# Fitting a nanobody to the strands of a PqqD family protein

The target was a PqqD family protein from Altererythrobacter: MNAIIKQQADLIETQVDDELVIVSLVNGEFYSLKDTGLAIWQAIDGTRDEASLISTLASKCGAPEVEIAEDVQTFLSDLELNGFIKSR

The starting binder was a 113-residue nanobody: DVQLQASGGGSVQAGGSLRLSCVASQNILDEYVMGWYRQVPGSQRERVALIFLDNTLYAGSVEGRFTISRDNAKNSIYLQMNNLKPEDSAVYYCRAFGKSDYWGQGTQVTVSS

Computed backbone of the complex, before any changes:
């Protein structure tokens, strides 16, 4: 219902080794993504709401949802604040 | 089509400084992320520093020693490299990326002990 969507027209991605750098064209902020942050970013496919995203990531990590939910929610809030994603 | 011309490389002793320059053939600094990458033989190019608008991003290994800057009037970016170490020896490349992806020719930096 409230699917999380990458704002592709408002960002640039570049891959270097095991890091993905994303740049906001809205405010010029950079994020260097690896490990957990990269996994969250890669799981945003335009079809998942926050609950679905947490469920998917917990399943992939073999971890309970309660263990990862706050970190995922915090990261998503940061991404939205900087214009990388929106909920629809 | 955009062309990038990098210069300013050379040889210096450890602890020394160098300043690299990269001139773009067109006024693109407000439309592209600009940056410096470096490569030693046998390795992939690694990111050194990026700049877009007023924001910068540095590799951890160079933070505090290197400073990227830009001069939009001259279509140029710069890399001031201070307190150079032998491990900074590499070919340094200028890059502009966004809608398209452009690379300059490299400039060699050699830091001797």

The site consisted of strands and loops displaying the target's hydrophobic Ile12, Val16, Val21, Val23, Leu25 and Phe30, alongside polar Thr14 and acidic Glu19. The nanobody met it with its framework and all three binding loops, CDR1 to CDR3. Numbering runs sequentially along each chain, not by an antibody scheme.

Each candidate carried substitutions in the best binder so far, called the parent. All structures and outcomes were computed, with no experimental confirmation.

## The hydrophobic contacts of CDR2 and CDR3

The first candidate, Phe97Tyr, added a hydroxyl to a CDR3 ring lying against target Ile12 and Thr14. It was predicted to hold the target more loosely than the parent. No reliable binding arrangement emerged; perhaps the hydroxyl was hard to accommodate.

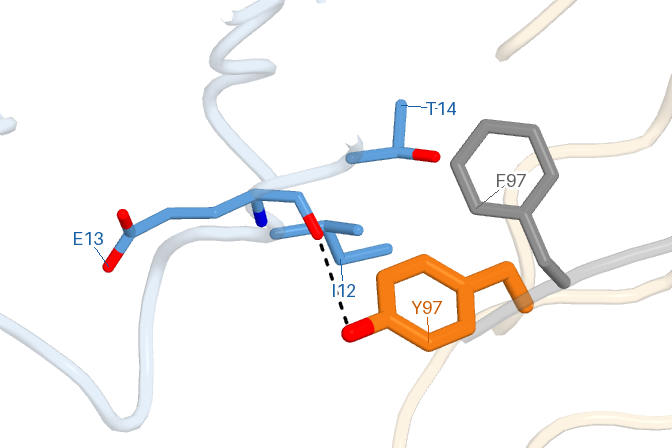
Phe97Tyr near target Ile12, Glu13 and Thr14, with the old side chain gray, the new one orange and target residues blue. Throughout, dashed lines are the polar contacts of just the one model drawn; some don't hold up in repeat predictions, and the text doesn't count them.

Leu57Ile/Arg95Lys changed a CDR2 leucine touching target Val21 and Phe30, and a CDR3 arginine hydrogen-bonded to target Thr14. Predicted affinity decreased. The binder could not be placed confidently, and either the altered branching or lysine's shorter reach might have been responsible.

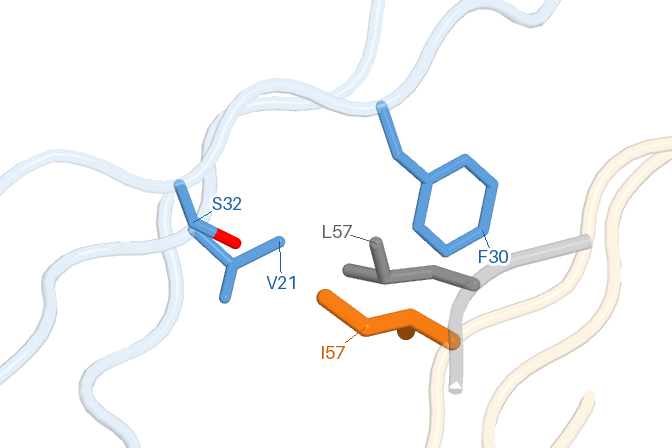
Leu57Ile beside target Val21, Phe30 and Ser32.

Leu50Ile reshaped a CDR2 side chain resting on target Phe30. Computed affinity worsened. The new contacts were uncertain, but branching closer to the backbone may have spoiled the fit against that ring.

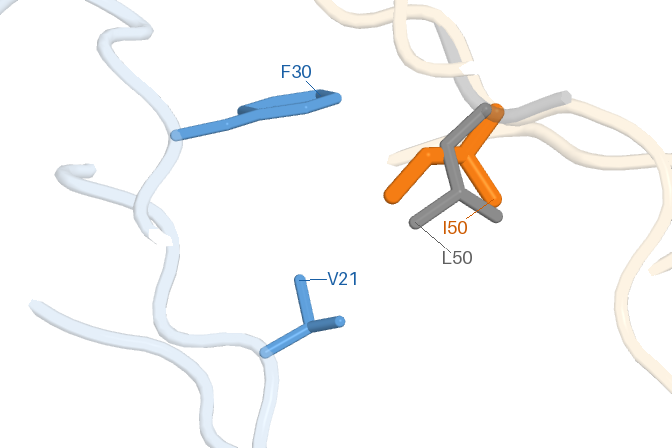
Leu50Ile with target Val21 and Phe30.

Gly98Arg put a long side chain where CDR3 had only grazed target Ile12. The model indicated improved binding, making this the new parent. Arg98 lay against target Ile12 and Leu25, and binder Asn55 gained contact with target Glu29. Arginine's hydrocarbon stem probably helped cover the hydrophobic pair.

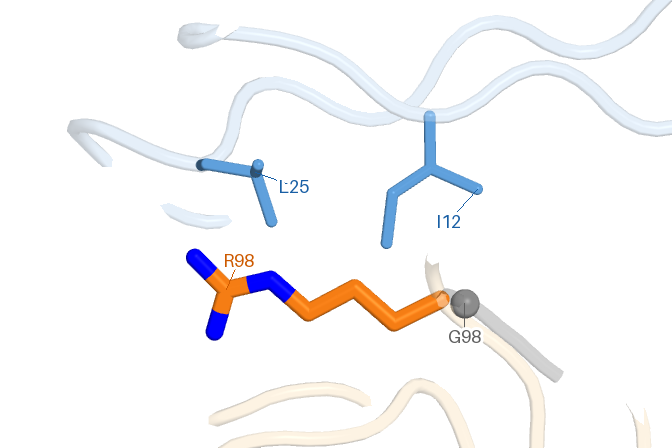
Gly98Arg beside target Ile12 and Leu25.

Leu50Met/Phe97Leu altered the binder's contact with target Phe30 and its ring over target Ile12 and Thr14. Predicted binding was reduced. The nanobody docked differently, with Met50 on target Leu25 and Leu97 on target Leu25, Asn27 and Gly28. One or both original shapes apparently helped set its orientation.

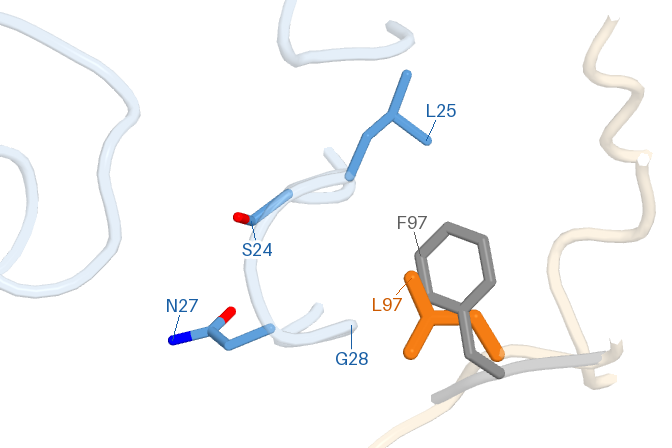
Phe97Leu near target Ser24, Leu25, Asn27 and Gly28, with the old binder overlaid on the new pose.

## CDR2 and the turn around target Leu25

Phe52Tyr modified a CDR2 ring that touched target Val23, Leu25 and Gly28 in this parent. The result was modelled as about equally tight, and the parent stayed. Tyr52 also reached target Phe30, but that contact brought no evident benefit.

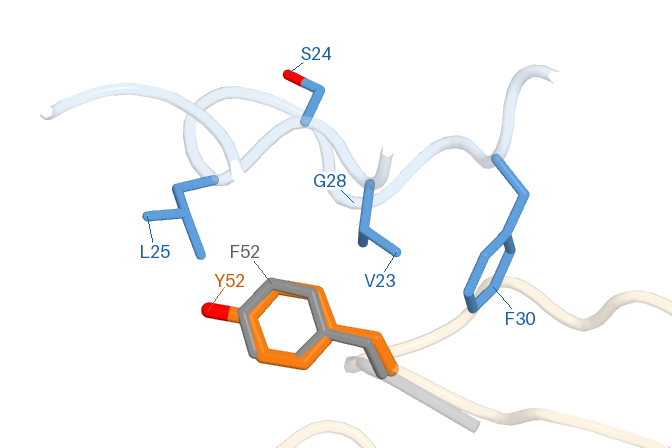
Phe52Tyr among target Val23, Leu25, Gly28 and Phe30.

Leu53Lys/Arg98Gly replaced a CDR2 leucine skimming target Asn27 and Gly28, and removed the arginine from target Ile12 and Leu25. This candidate was predicted to grip more tightly and became the parent. Lys53 hydrogen-bonded to the backbone of target Leu25, while Gly98 scarcely reached Ile12. Binder Gln44, Arg47 and Leu50 gained packing against target Asp17, Glu19 and Val21, respectively. Only Lys53 now differed from the start, suggesting that it helped in this setting.

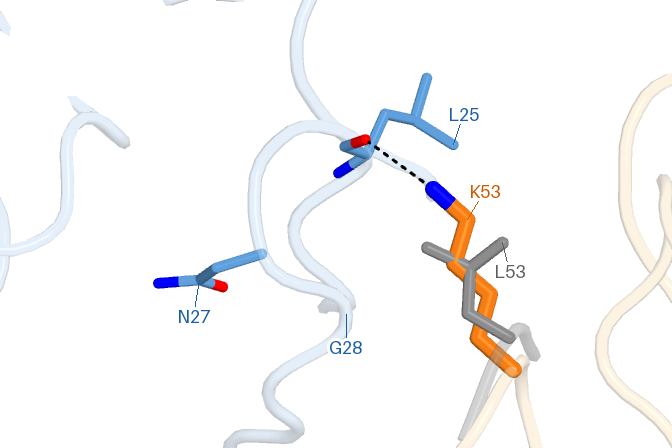
Leu53Lys beside target Leu25, Asn27 and Gly28.

Phe52Tyr was then tried on this parent, where the ring met target Val23, Leu25, Gly28 and Phe30. Predicted affinity increased, and Tyr52 was kept. It touched the same residues, and binder Lys53 lost its hydrogen bond, so the contacts did not explain the gain. The substitution's value evidently depended on the surrounding sequence.

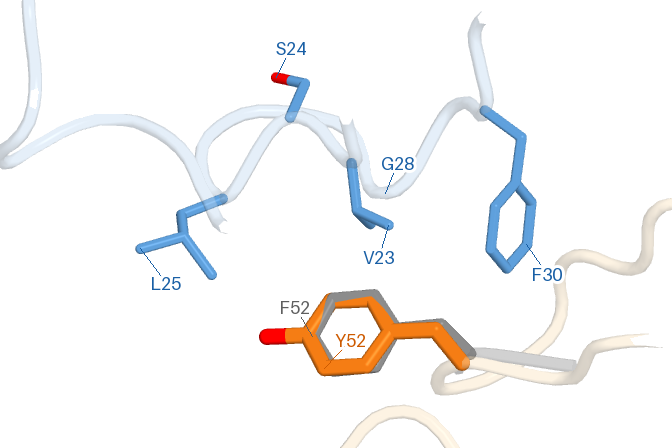
Phe52Tyr with target Val23, Ser24, Leu25, Gly28 and Phe30.

## The rim and the patch around target Phe30

Glu31Leu removed a charge from a CDR1 position with no stable target contact. Computed affinity worsened sharply. Leu31 made no lasting contact either, but the framework shifted: binder Tyr37 and Arg45 lost packing on target Val16, binder Arg47 gained it, and binder Gln44 left target Asp17. The effect was presumably indirect.

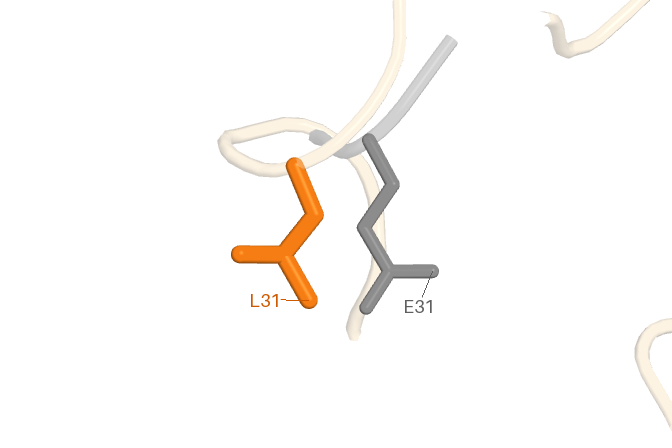
Glu31Leu, with no target residue close enough to draw.

Leu57Val/Phe97Tyr shortened the leucine on target Phe30 and added a hydroxyl to the ring on target Ile12 and Thr14. The model indicated severely impaired binding, with no dependable placement. Tyr97 had already been unfavorable alone in the starting binder, but this pair could not apportion the loss.

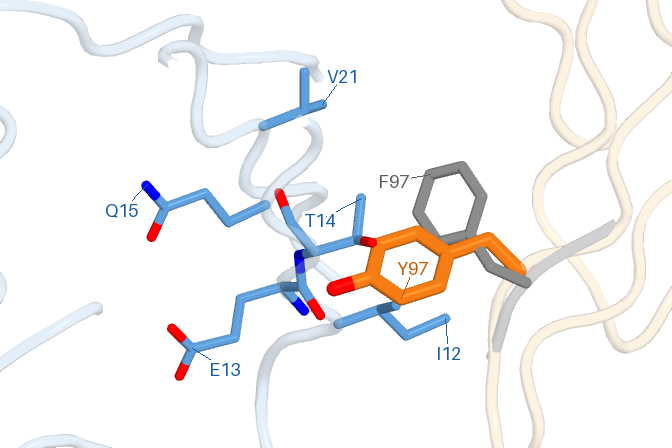
Phe97Tyr overlaid on the earlier design's pose, near target Ile12, Glu13, Thr14, Gln15 and Val21.

Lys53Leu restored the original residue at a position that no longer touched the target consistently. Predicted binding was essentially unaltered, so Lys53 stayed. Leucine found no stable partner either, suggesting that this choice mattered little once Tyr52 was present.

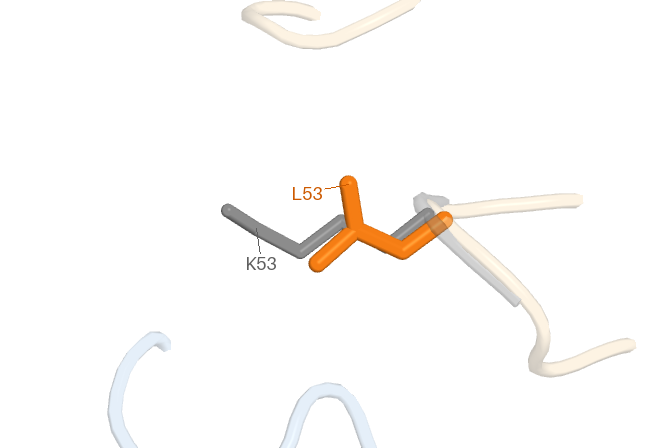
Lys53Leu, with no target residue near enough to show.

Val33Ile/Phe97Gly/Gly98Val enlarged a CDR1 valine on target Val23 and Phe30, removed the ring from target Ile12 and Thr14, and replaced the glycine brushing Ile12. The result was a looser binder in the model. Ile33 kept the valine's partners, but neither new CDR3 residue held a contact. Binder Tyr52 traded packing on target Gly28 for Ile12, and binder Arg95 traded target Thr14 for Val16. Losing the ring was a plausible cause, though not isolated.

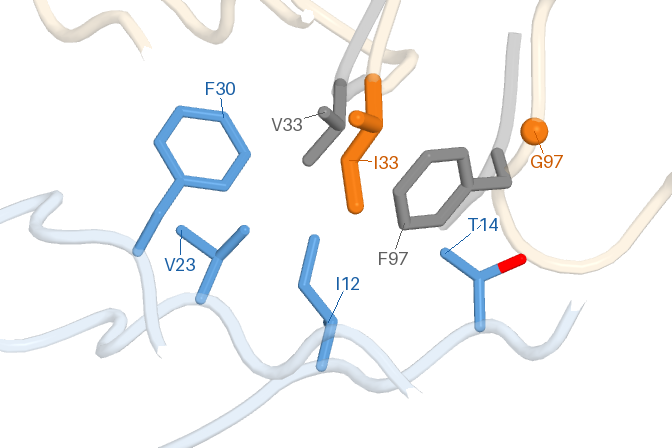
Val33Ile and Phe97Gly with target Ile12, Thr14, Val23 and Phe30.

Tyr52Pro/Asn55Thr/Thr56Asp rewrote CDR2. Tyr52 had covered target Val23, Leu25, Gly28 and Phe30; Asn55 had hydrogen-bonded to the target backbone at Asn27 and Gly28; and Thr56 had grazed target Phe30. The candidate was predicted to hold on far more loosely. Its placement was uncertain, and the missing ring, proline's backbone constraint, disrupted hydrogen bonds or the new charge could each have contributed.

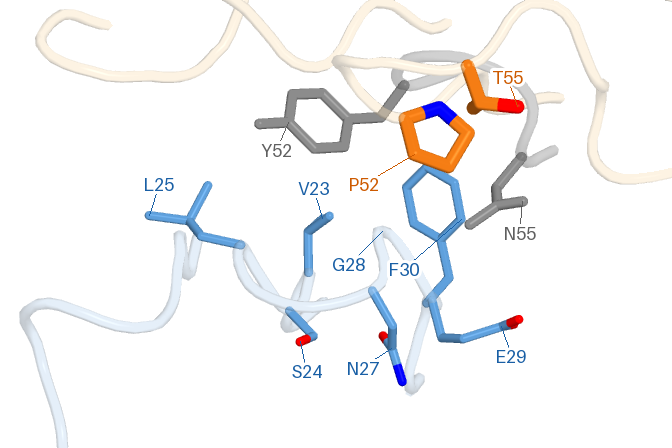
Tyr52Pro and Asn55Thr overlaid on the earlier design's pose, near target Val23, Leu25, Asn27, Gly28 and Phe30.

## The target's Thr14 strand and its neighbors

Phe97Asn put a small amide in place of the ring on target Ile12 and Thr14. Predicted affinity decreased greatly. Asn97 touched and hydrogen-bonded to Thr14 but left Ile12. Binder Arg95 moved its hydrogen bond from target Thr14 to the Gln15 backbone, binder Val33 traded target Phe30 for Ile12, and binder Arg45 lost a salt bridge with target Asp17. A new hydrogen bond apparently could not replace broad aromatic packing.

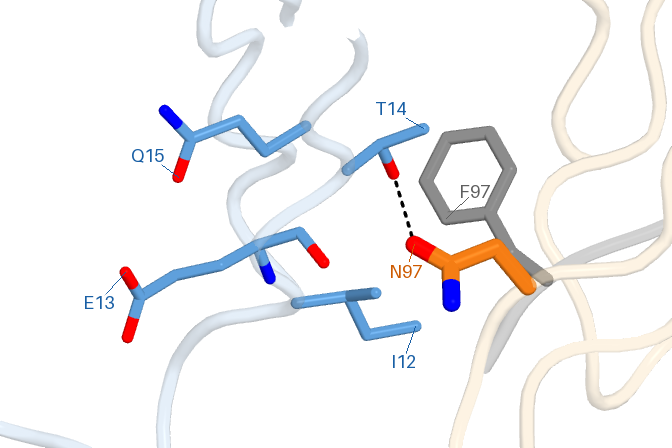
Phe97Asn beside target Ile12, Glu13, Thr14 and Gln15.

Gly98Tyr added a ring where glycine lightly touched target Ile12. Computed affinity was roughly maintained, and the parent stayed. Tyr98 rested on Ile12, suggesting that extra contact there was not sufficient for a gain.

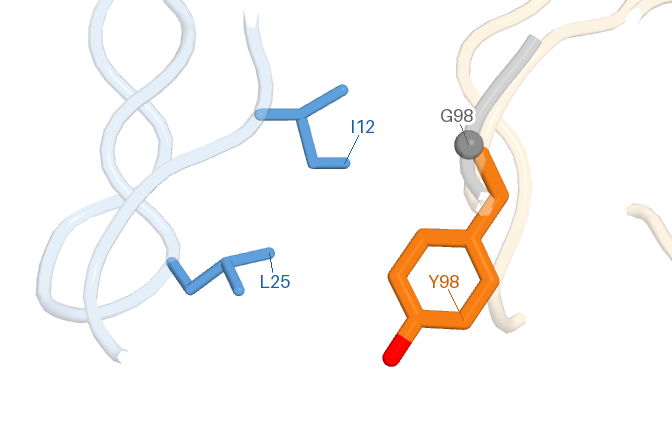
Gly98Tyr near target Ile12 and Leu25.

Leu57Val, now alone, shortened the CDR2 side chain against target Phe30. The model indicated greatly impaired binding and gave no trustworthy arrangement. Every candidate with valine or isoleucine here had fared worse, consistent with a need for leucine's reach and branching.

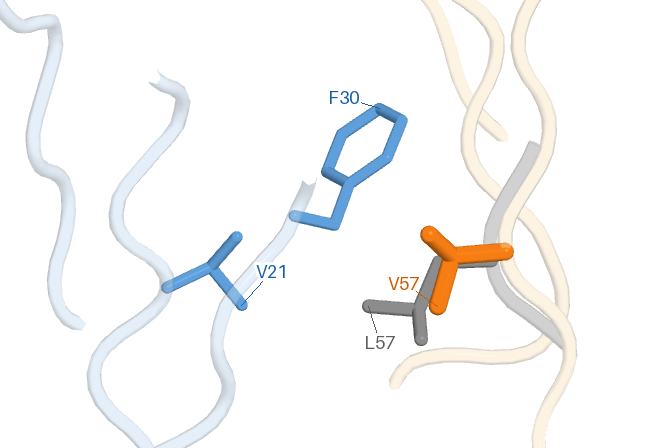
Leu57Val overlaid on the earlier design's pose, beside target Val21 and Phe30.

Arg95Phe/Gly98Arg/Lys99Glu changed three CDR3 residues. Arg95 had touched and hydrogen-bonded to target Thr14, Gly98 had skimmed target Ile12, and Lys99 had no regular partner. Predicted binding was enhanced, and all three were kept. Phe95 lay on target Thr14 and Val16, Arg98 met target Ile12, and Glu99 made no stable contact. Binder Asp101 now hydrogen-bonded to Thr14, while binder Arg45 and Phe97 gained packing on target Asp17 and Glu13, respectively. Adding nonpolar coverage while Thr14 retained a polar partner may have helped, though no single substitution could be credited.

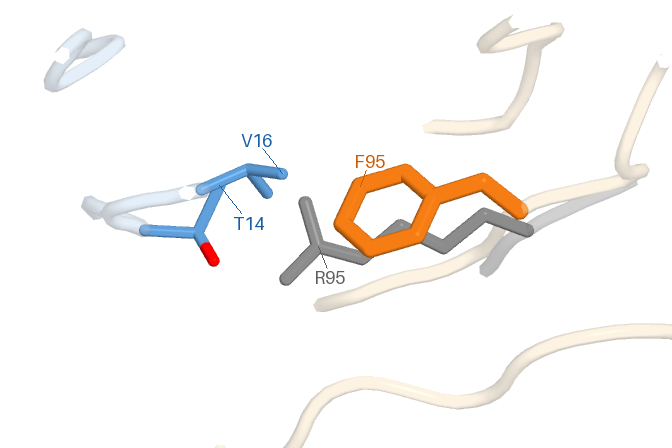
Arg95Phe with target Thr14 and Val16.

## The whole interface

The best design carried Phe52Tyr/Leu53Lys/Arg95Phe/Gly98Arg/Lys99Glu. Its interface was modelled confidently, and its predicted binding was far better than the starting nanobody's.

Its sequence was: DVQLQASGGGSVQAGGSLRLSCVASQNILDEYVMGWYRQVPGSQRERVALIYKDNTLYAGSVEGRFTISRDNAKNSIYLQMNNLKPEDSAVYYCFAFRESDYWGQGTQVTVSS

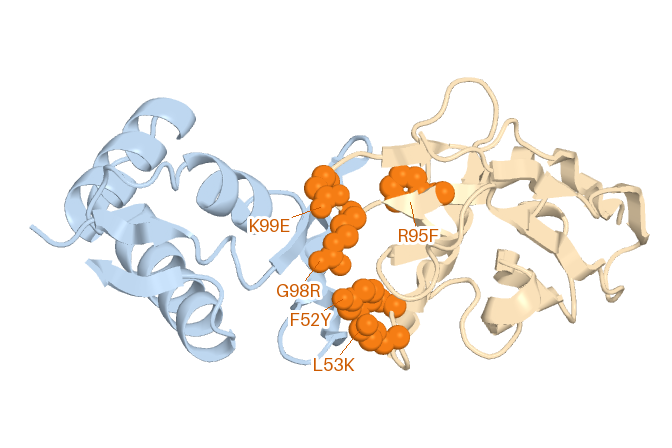
The final complex, with the target pale blue, the binder pale orange and side chains differing from the start as orange spheres.

The predictions favored closely fitted hydrophobic coverage of two patches. Over target Ile12, Thr14 and Val16, that meant phenylalanine at binder position 97, joined in the best combination by Phe95 and Arg98. Over target Val21, Val23, Leu25 and Phe30, it meant leucines at binder positions 50 and 57, supported by Val33, and an aromatic ring at 52, where tyrosine matched or beat phenylalanine depending on the parent.

Polar partners bordered these patches in the favored design: binder Asn55 for the target's Asn27 and Gly28 backbone, binder Asp101 for target Thr14, and framework Arg45 and Arg47 for target Asp17 and Glu19. Framework Tyr37 and Trp103 helped cover target Val16.

The predictions argued against shrinking Phe97 or making it polar, introducing branching near the backbone at 50 or 57, rewriting several CDR2 contacts together, and swapping binder Glu31 for leucine, even though it had no stable contact with the target.